# Side-chain requirements of a minibinder against a bacterial mobilisation domain

A phenylalanine, one helical turn from a tryptophan, marks the binding site on the target, a bacterial mobilisation domain-containing protein.

Target sequence: MAKRVRNIQLHFMVTEQERSFITEKMEQLGTKNLGAYLRKMAVDGYVIQLDLSDIRELVSLLRRTSNSLNQLTKRVHETGNIYGDDIEELRESFDKLWETADEILCRLSTI

Starting binder, 76 residues: SEELRRVFKSALRVVLELVENGLDEEEAERANRIMGTLIELAEIIADGGNYEEFLDRLESELDEYEEFIEEKRRRR

A model of the two together, with the target as the first chain:
């Protein structure tokens, strides 16, 4: 008549690489109890709302800013001049990068 | 993770400083290199990969920038 506290089974498949990562993390914590580890991570773990579109927008902004910087660099090398409009455009790109990066990285740092 | 935020923001600040204070050939080369490492770092983060190697490389590039600025000050 004694009833088990944990009486519901969960089943899922993992790749060999995923199993290896789980083992590696368990070794870092010094535990060999897979069930306890997985329950702790799933129940007590932080639910991460990682919006991949925000991170990919950051990548896109970085690429555009890098392209603008590279083009400015080439113009300076070829002409010996720095143009104010080019600097303003680059600064606007950096301001946007700074705001986007700060928001995303701040969320990642709270994990 | 806090180290990631700190290093990323420091790299952006350095690139902005290089742009604002002039872009000679050495400064342009460093700014482009740092931007390249930032792009690679952001791509690895977006793919959920291990970014520690790129973070270390970015920190090394920032250290090289500090040495570069110190040498420029001595020449003046």
């Amino acid at each position: 008549m004694a009833k088990r506290v944990r009486n519901i089974q969960l089943h899922f498949m993992v790749t060999e690489q995923e199993r290896s990562f789980i083992t590696e993390k368990m070794e870092q914590l010094g535990t060999k109890n897979l069930g306890a580890y997985l329950r702790k991570m799933a129940v007590d773990g932080y639910v991460i709302q990682l919006d991949l579109s925000d991170i990919r927008e950051l990548v896109s902004l970085l690429r555009r800013t890098s392209n603008s910087l590279n083009q400015l660099t080439k113009r300076v090398h070829e002409t010996g001049n720095i143009y104010g409009d080019d600097i303003e455009e680059l600064r606007e790109s950096f301001d946007k990068l700074w705001e986007t990066a700060d928001e995303i990285l701040c969320r990642l740092s709270t994990i | 993770s806090e180290e990631l935020r700190r290093v990323f923001k420091s790299a952006l600040r350095v690139v902005l400083e290089l742009v604002e204070n002039g872009l000679d050939e050495e400064e342009a080369e460093r700014a482009n290199r740092i931007m390249g490492t930032l792009i690679e770092l952001a791509e690895i983060i977006a793919d959920g990969g291990n970014y520690e190697e790129f973070l270390d490389r970015l920190e090394s590039e920032l250290d090289e920038y500090e040495e570069f600025i110190e040498e420029k000050r001595r020449r003046r």

The binder's first helix lies against this aromatic pair, Phe94 and Trp98, while its second follows the target from Ile55 to Thr73. All structures and outcomes here come from prediction, and no affinity has been measured. Each mutant is made from, and compared with, the best design so far, called the reference.

## 1. L38I

Leu38, on the binder's second helix, only grazes target Leu62. L38I is predicted to have a neutral influence on binding and is not retained. Isoleucine sits more firmly against Leu62, but apparently adds little over its equally nonpolar isomer.

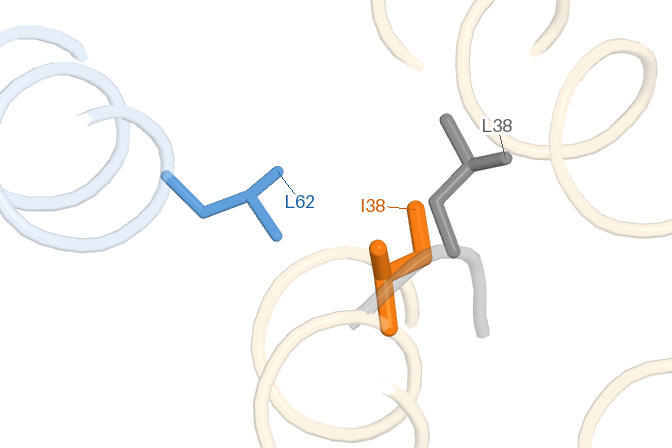
L38I beside target Leu62, with the old side chain gray, the new one orange and target residues blue. Here and below, any dashes link polar atoms that lie close in one sampled model; the text goes by what most predictions agree on, which may be fewer bonds.

## 2. E2Y+L12H+L38N

Binder Leu12 nestles against target Phe94, Leu97 and Trp98, while Glu2 and Leu38 skim Ser109 and Leu62, respectively. As far as predicted binding goes, the combination is detrimental. His12 loses Leu97, Tyr2 has no stable partner, Asn38 meets Leu62, and binder Lys9 loses its salt bridge to Asp102. Polar groups on a hydrophobic surface may be responsible, though no replacement is isolated.

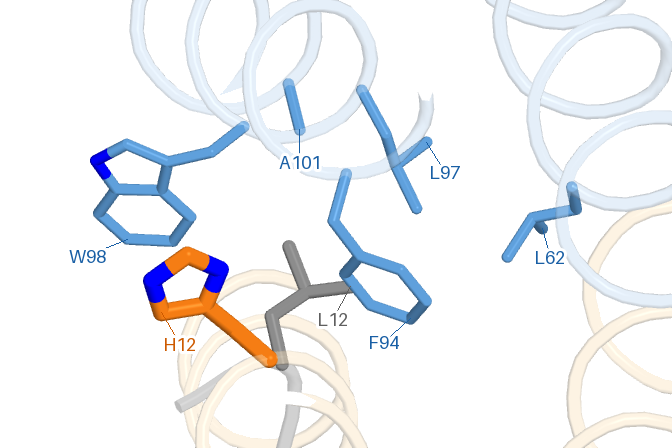
L12H among target Leu62, Phe94, Leu97, Trp98 and Ala101.

## 3. L16M

Leu16, on the binder's first helix, rests on target Phe94. After L16M, the binder is predicted to hold the target more tightly, and this mutant becomes the reference. Met16 contacts both Phe94 and Arg91, and binder Lys9 gains packing against Asp102. The flexible, unbranched methionine may fit this surface more comfortably.

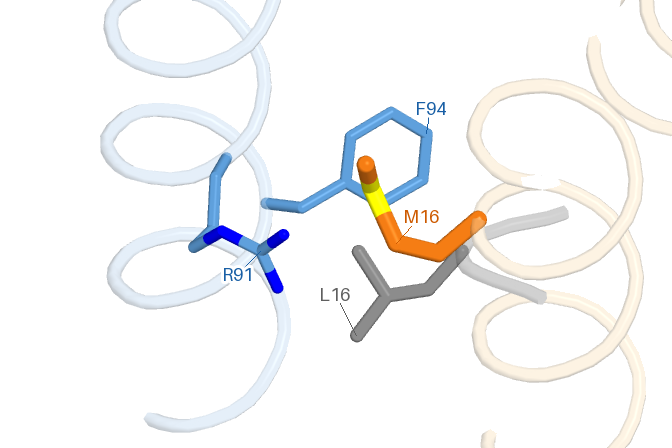
L16M beside target Arg91 and Phe94.

## 4. A28S+N32L+E70A

On the binder's second helix, Ala28 touches target Thr73 and Asn32 touches Leu69; Glu70, on the third, has no lasting target contact. Together, the replacements favor predicted binding and are carried forward in the new reference.

Ser28 keeps Thr73 and hydrogen-bonds to His77, Leu32 covers Leu69 and Asn70, and binder Leu23 gains Ile82. Binder Ala70 remains unengaged. The hydrogen bond and added nonpolar packing are plausible causes, but their shares cannot be separated.

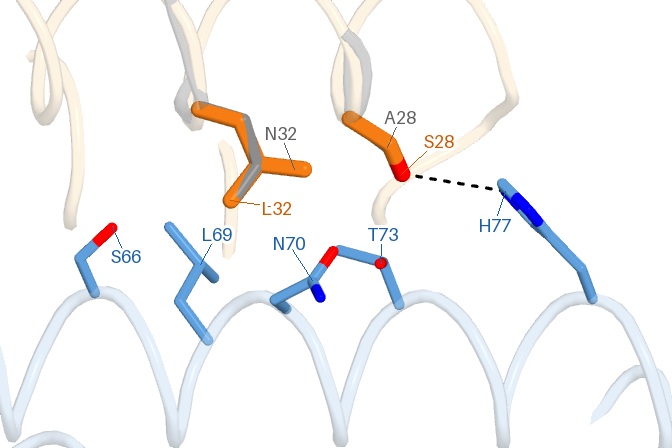
N32L and A28S with target Ser66, Leu69, Asn70, Thr73 and His77.

## 5. A31M+L32N+D47K

Binder Ala31 brushes target Leu69, Leu32 covers Leu69 and Asn70, and Asp47 forms a salt bridge with Arg56. For modelled binding, this set is detrimental. Binder Met31 and Met35 now lean on Leu69, but Asn32 scarcely reaches Asn70, Lys47 has no stable partner, and Ser28 loses Thr73. The lost packing and charge pair probably outweigh the gains.

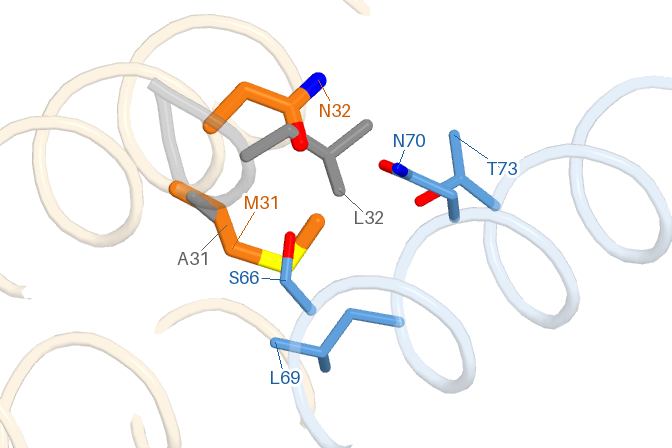
L32N and A31M with target Ser66, Leu69, Asn70 and Thr73.

## 6. V15T+M16L+L32N

Binder Val15 and Met16 share target Phe94, Met16 also meets Arg91, and Leu32 lies over Leu69 and Asn70. After these replacements, the binder is expected to hold on more loosely than the reference does. Thr15 and Leu16 keep the same partners, whereas Asn32 makes only glancing contacts and binder Leu23 loses Ile82. Suspicion falls on L32N, shared with the previous mutant, and on undoing the favorable L16M.

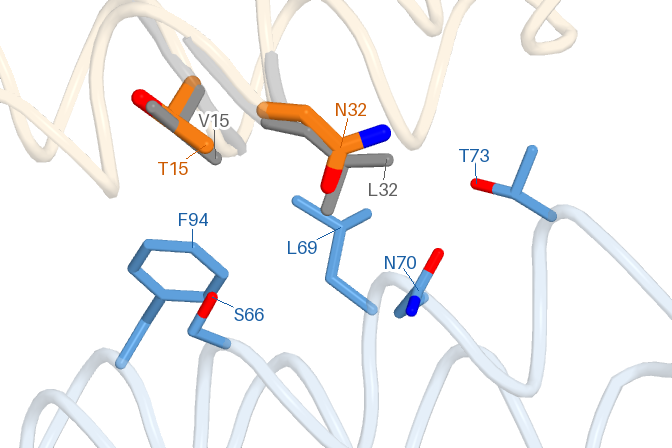
L32N and V15T with target Ser66, Leu69, Asn70, Thr73 and Phe94.

## 7. L23F

Leu23, in the loop joining the binder's first two helices, tucks against target Leu72, Thr73 and Ile82. L23F disfavors binding in the model. The ring contacts Leu69, Leu72 and Val76 instead, and binder Met16 loses Arg91. Both side chains are hydrophobic, so shape seems to matter here.

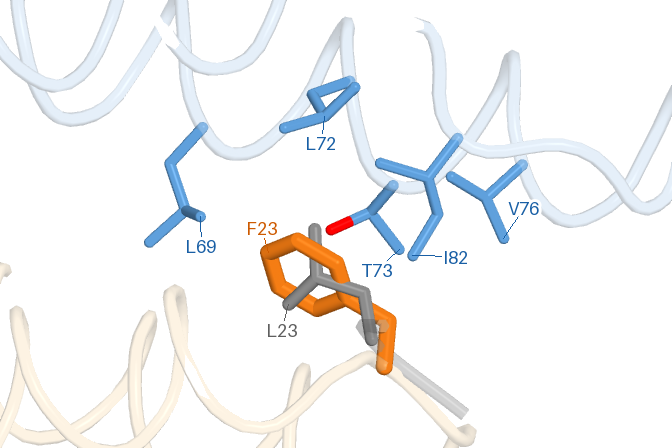
L23F among target Leu69, Leu72, Thr73, Val76 and Ile82.

## 8. L4K+L12F+G22A

Binder Leu4 meets target Leu105, Leu12 sits against Phe94, Leu97 and Trp98, and Gly22 skims Val76 and Ile82. As far as computed binding goes, the combination is severely detrimental. No reliable binding arrangement emerges, so contacts cannot explain the result. Crowding by the new ring or a charge beside Leu105 might contribute.

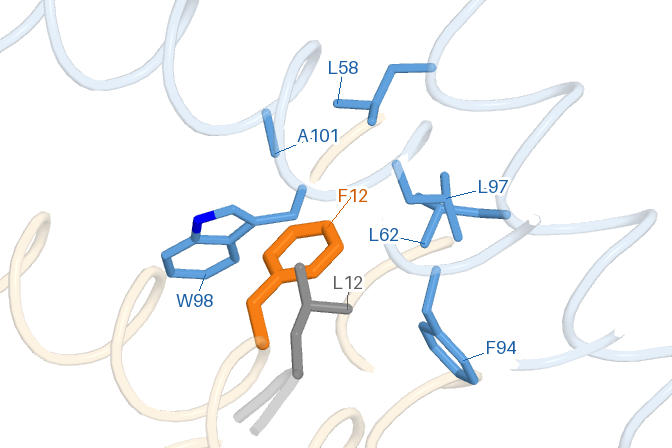
L12F among target Leu58, Leu62, Phe94, Leu97, Trp98 and Ala101.

## 9. A42R

Ala42, on the binder's second helix, lightly touches target Ile55, Val59 and Leu62. After A42R, the predicted hold is far looser than that of the reference. The binder can no longer be placed with confidence. Alanine's light contacts probably reflect a tight, nonpolar space unsuited to a long, charged side chain.

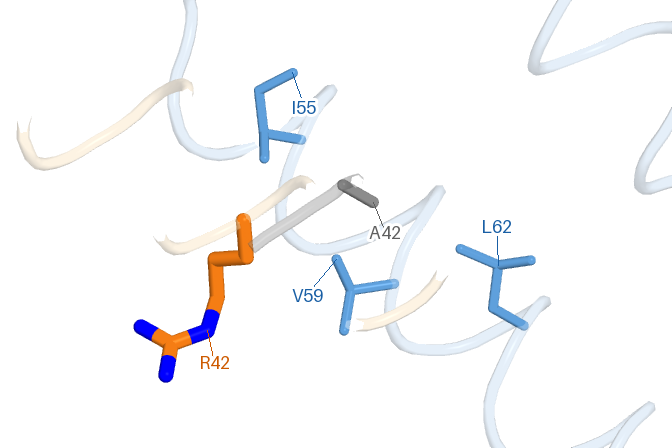
A42R facing target Ile55, Val59 and Leu62.

## 10. E2R+E43K+A46M

Binder Glu2 grazes target Ser109, Glu43 rests on Val59 and pairs with Arg63, and Ala46 contacts Ile55 and Arg56. These replacements have a neutral influence on predicted binding, and the reference stands. Arg2 and Met46 keep the same neighbors; Lys43 retains Val59 but brings a like charge near Arg63. Either the salt bridge matters little or another replacement offsets its loss.

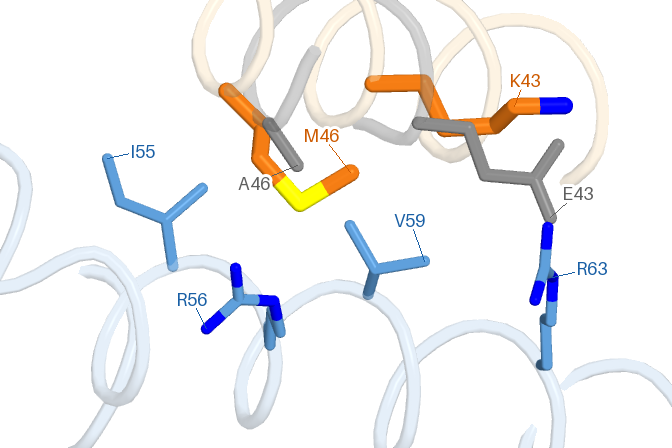
A46M and E43K with target Ile55, Arg56, Val59 and Arg63.

## 11. R5H+L23D+E43F

Binder Arg5 pairs with target Asp102 and lies along Leu105 and Cys106. Leu23 contacts Leu72, Thr73 and Ile82, while Glu43 meets Val59 and Arg63. For predicted binding, this set is strongly detrimental.

His5 trades the salt bridge for a hydrogen bond, Phe43 touches both partners without a charge pair, and Asp23 merely brushes Ile82. Binder Val15 loses Phe94, although Met16 gains Leu90 and Glu25 hydrogen-bonds to His77. A carboxylate in place of the loop's leucine is a likely, though unisolated, cost.

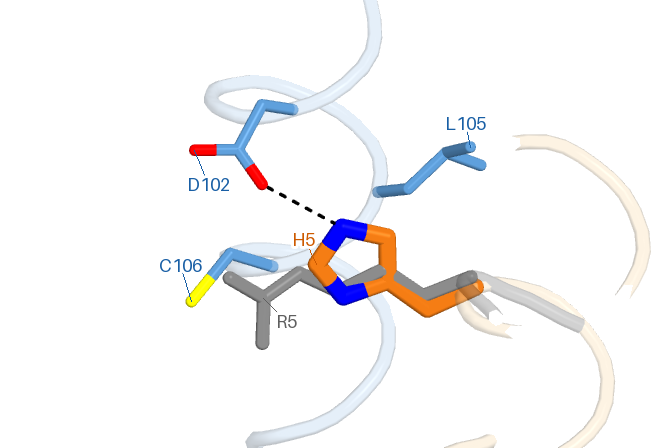
R5H beside target Asp102, Leu105 and Cys106.

## 12. V15T

Val15, on the binder's first helix, leans on target Phe94. After V15T, the binder is predicted to hold on about as tightly as the reference, which stays unchanged. Thr15 keeps Phe94, probably because it shares valine's branched shape, and binder Leu23 gains Leu69. This suggests that mutant 6 suffers mainly from its other replacements.

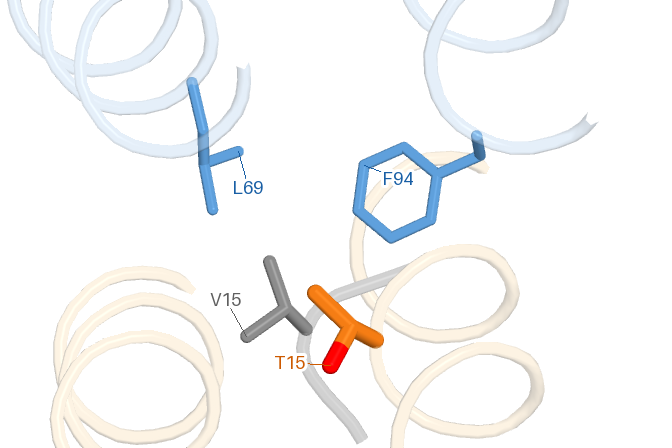
V15T beside target Leu69 and Phe94.

## 13. M16V+G22Y+E25H

Binder Met16 spans target Arg91 and Phe94, Gly22 skims Val76 and Ile82, and Glu25 just reaches His77. Together, these replacements heavily disfavor modelled binding. The complex is too uncertain for its contacts to be read. Valine may be too short, or tyrosine may distort a loop that depends on glycine's flexibility.

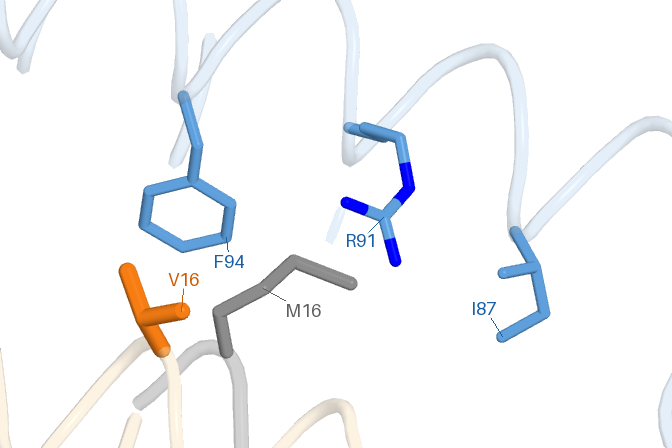
M16V with target Ile87, Arg91 and Phe94.

## 14. M16F+E20Y+D24E

Binder Met16 lies against target Arg91 and Phe94, Glu20 forms a salt bridge with Arg91, and Asp24 brushes His77. As far as expected binding goes, the set is detrimental. Phe16 keeps only Phe94, Tyr20 hardly reaches Arg91, Glu24 has no stable partner, and binder Leu23 loses Ile82. Weaker engagement of Arg91 is a plausible cause.

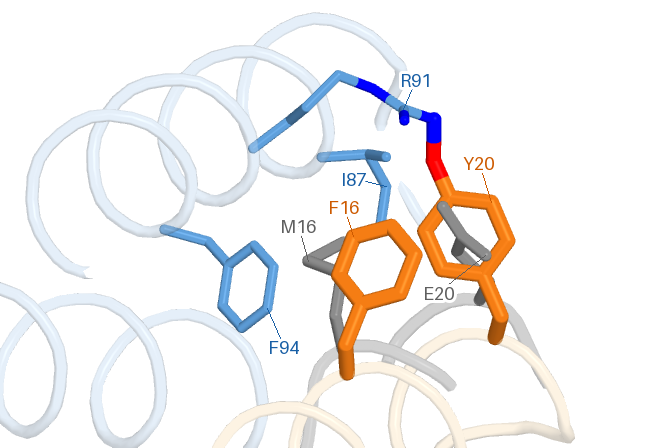
M16F and E20Y with target Ile87, Arg91 and Phe94.

## 15. G22W

Gly22, in the binder's loop, makes light contact with target Val76 and Ile82. After G22W, the modelled binder holds on more loosely than the reference does. Tryptophan finds no lasting contact, and its neighbor Leu23 loses Ile82. The bulky residue may shift the loop while offering nothing in return.

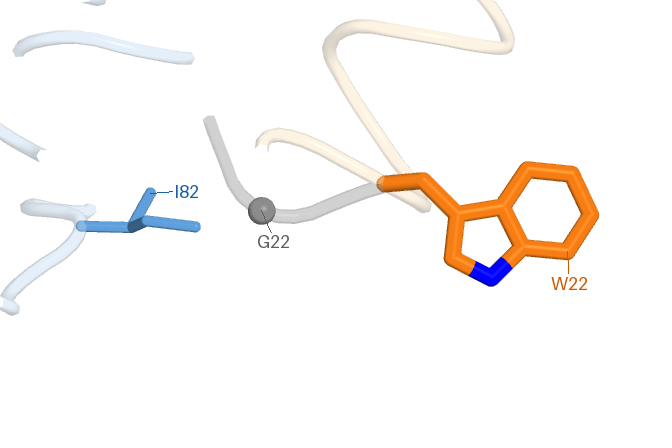
G22W near target Ile82.

## 16. M16D+E43Q+D47Q

Binder Met16 contacts target Arg91 and Phe94, while Glu43 and Asp47 pair with Arg63 and Arg56, respectively. These replacements strongly disfavor predicted binding. Asp16 keeps only Phe94, Gln43 touches only Val59, and both salt bridges disappear. Binder Leu4 also loses Leu105, and Phe8 loses Leu62 and Ala101. A charge against the aromatic ring, together with the missing bridges, may unsettle the wider interface.

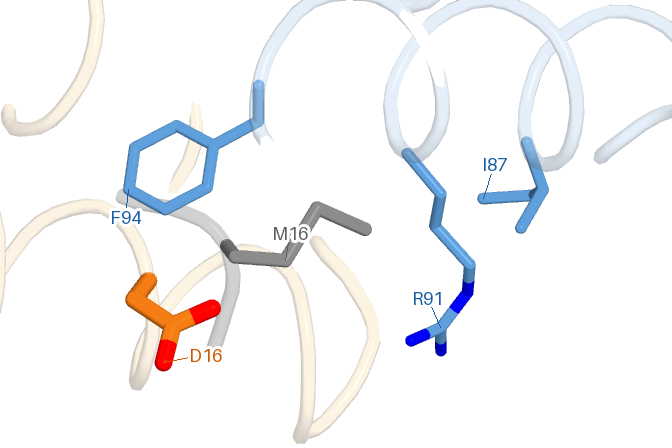
M16D with target Ile87, Arg91 and Phe94.

## What the target asks of a binder

The best design is mutant 4, carrying L16M+A28S+N32L+E70A. It is predicted to bind far better than the starting design, through a confidently modelled interface.

Final sequence: SEELRRVFKSALRVVMELVENGLDEEESERALRIMGTLIELAEIIADGGNYEEFLDRLESELDEYEEFIAEKRRRR

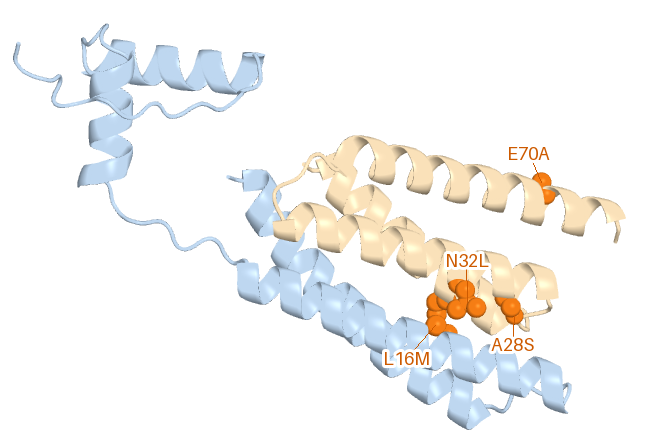
The final complex, with the target pale blue, the binder pale orange and side chains that differ from the start as orange spheres.

The predictions favor a continuous hydrophobic face. Binder Leu4 and Phe8 cover target Leu105, while Leu12, Val15 and Met16 surround Phe94, and Met35 and Ile39 meet Leu62. Methionine is preferred at binder position 16 and leucine at 23, and position 15 tolerates threonine. Leucine at 32 and a hydrogen-bonding serine at 28 are favored as part of a group.

Complementary charges border this face: binder Arg5 and Lys9 pair with target Asp102, and Glu20, Glu43 and Asp47 with Arg91, Arg63 and Arg56. None is tested alone, and Glu43 can be replaced in one combination without evident cost.

Single replacements argue against a large, charged side chain at binder position 42 and aromatic bulk at 22 or 23. With less certainty, the combined replacements suggest that the predictions also favor keeping leucine at 12 and keeping charge away from positions 4, 16 and 23.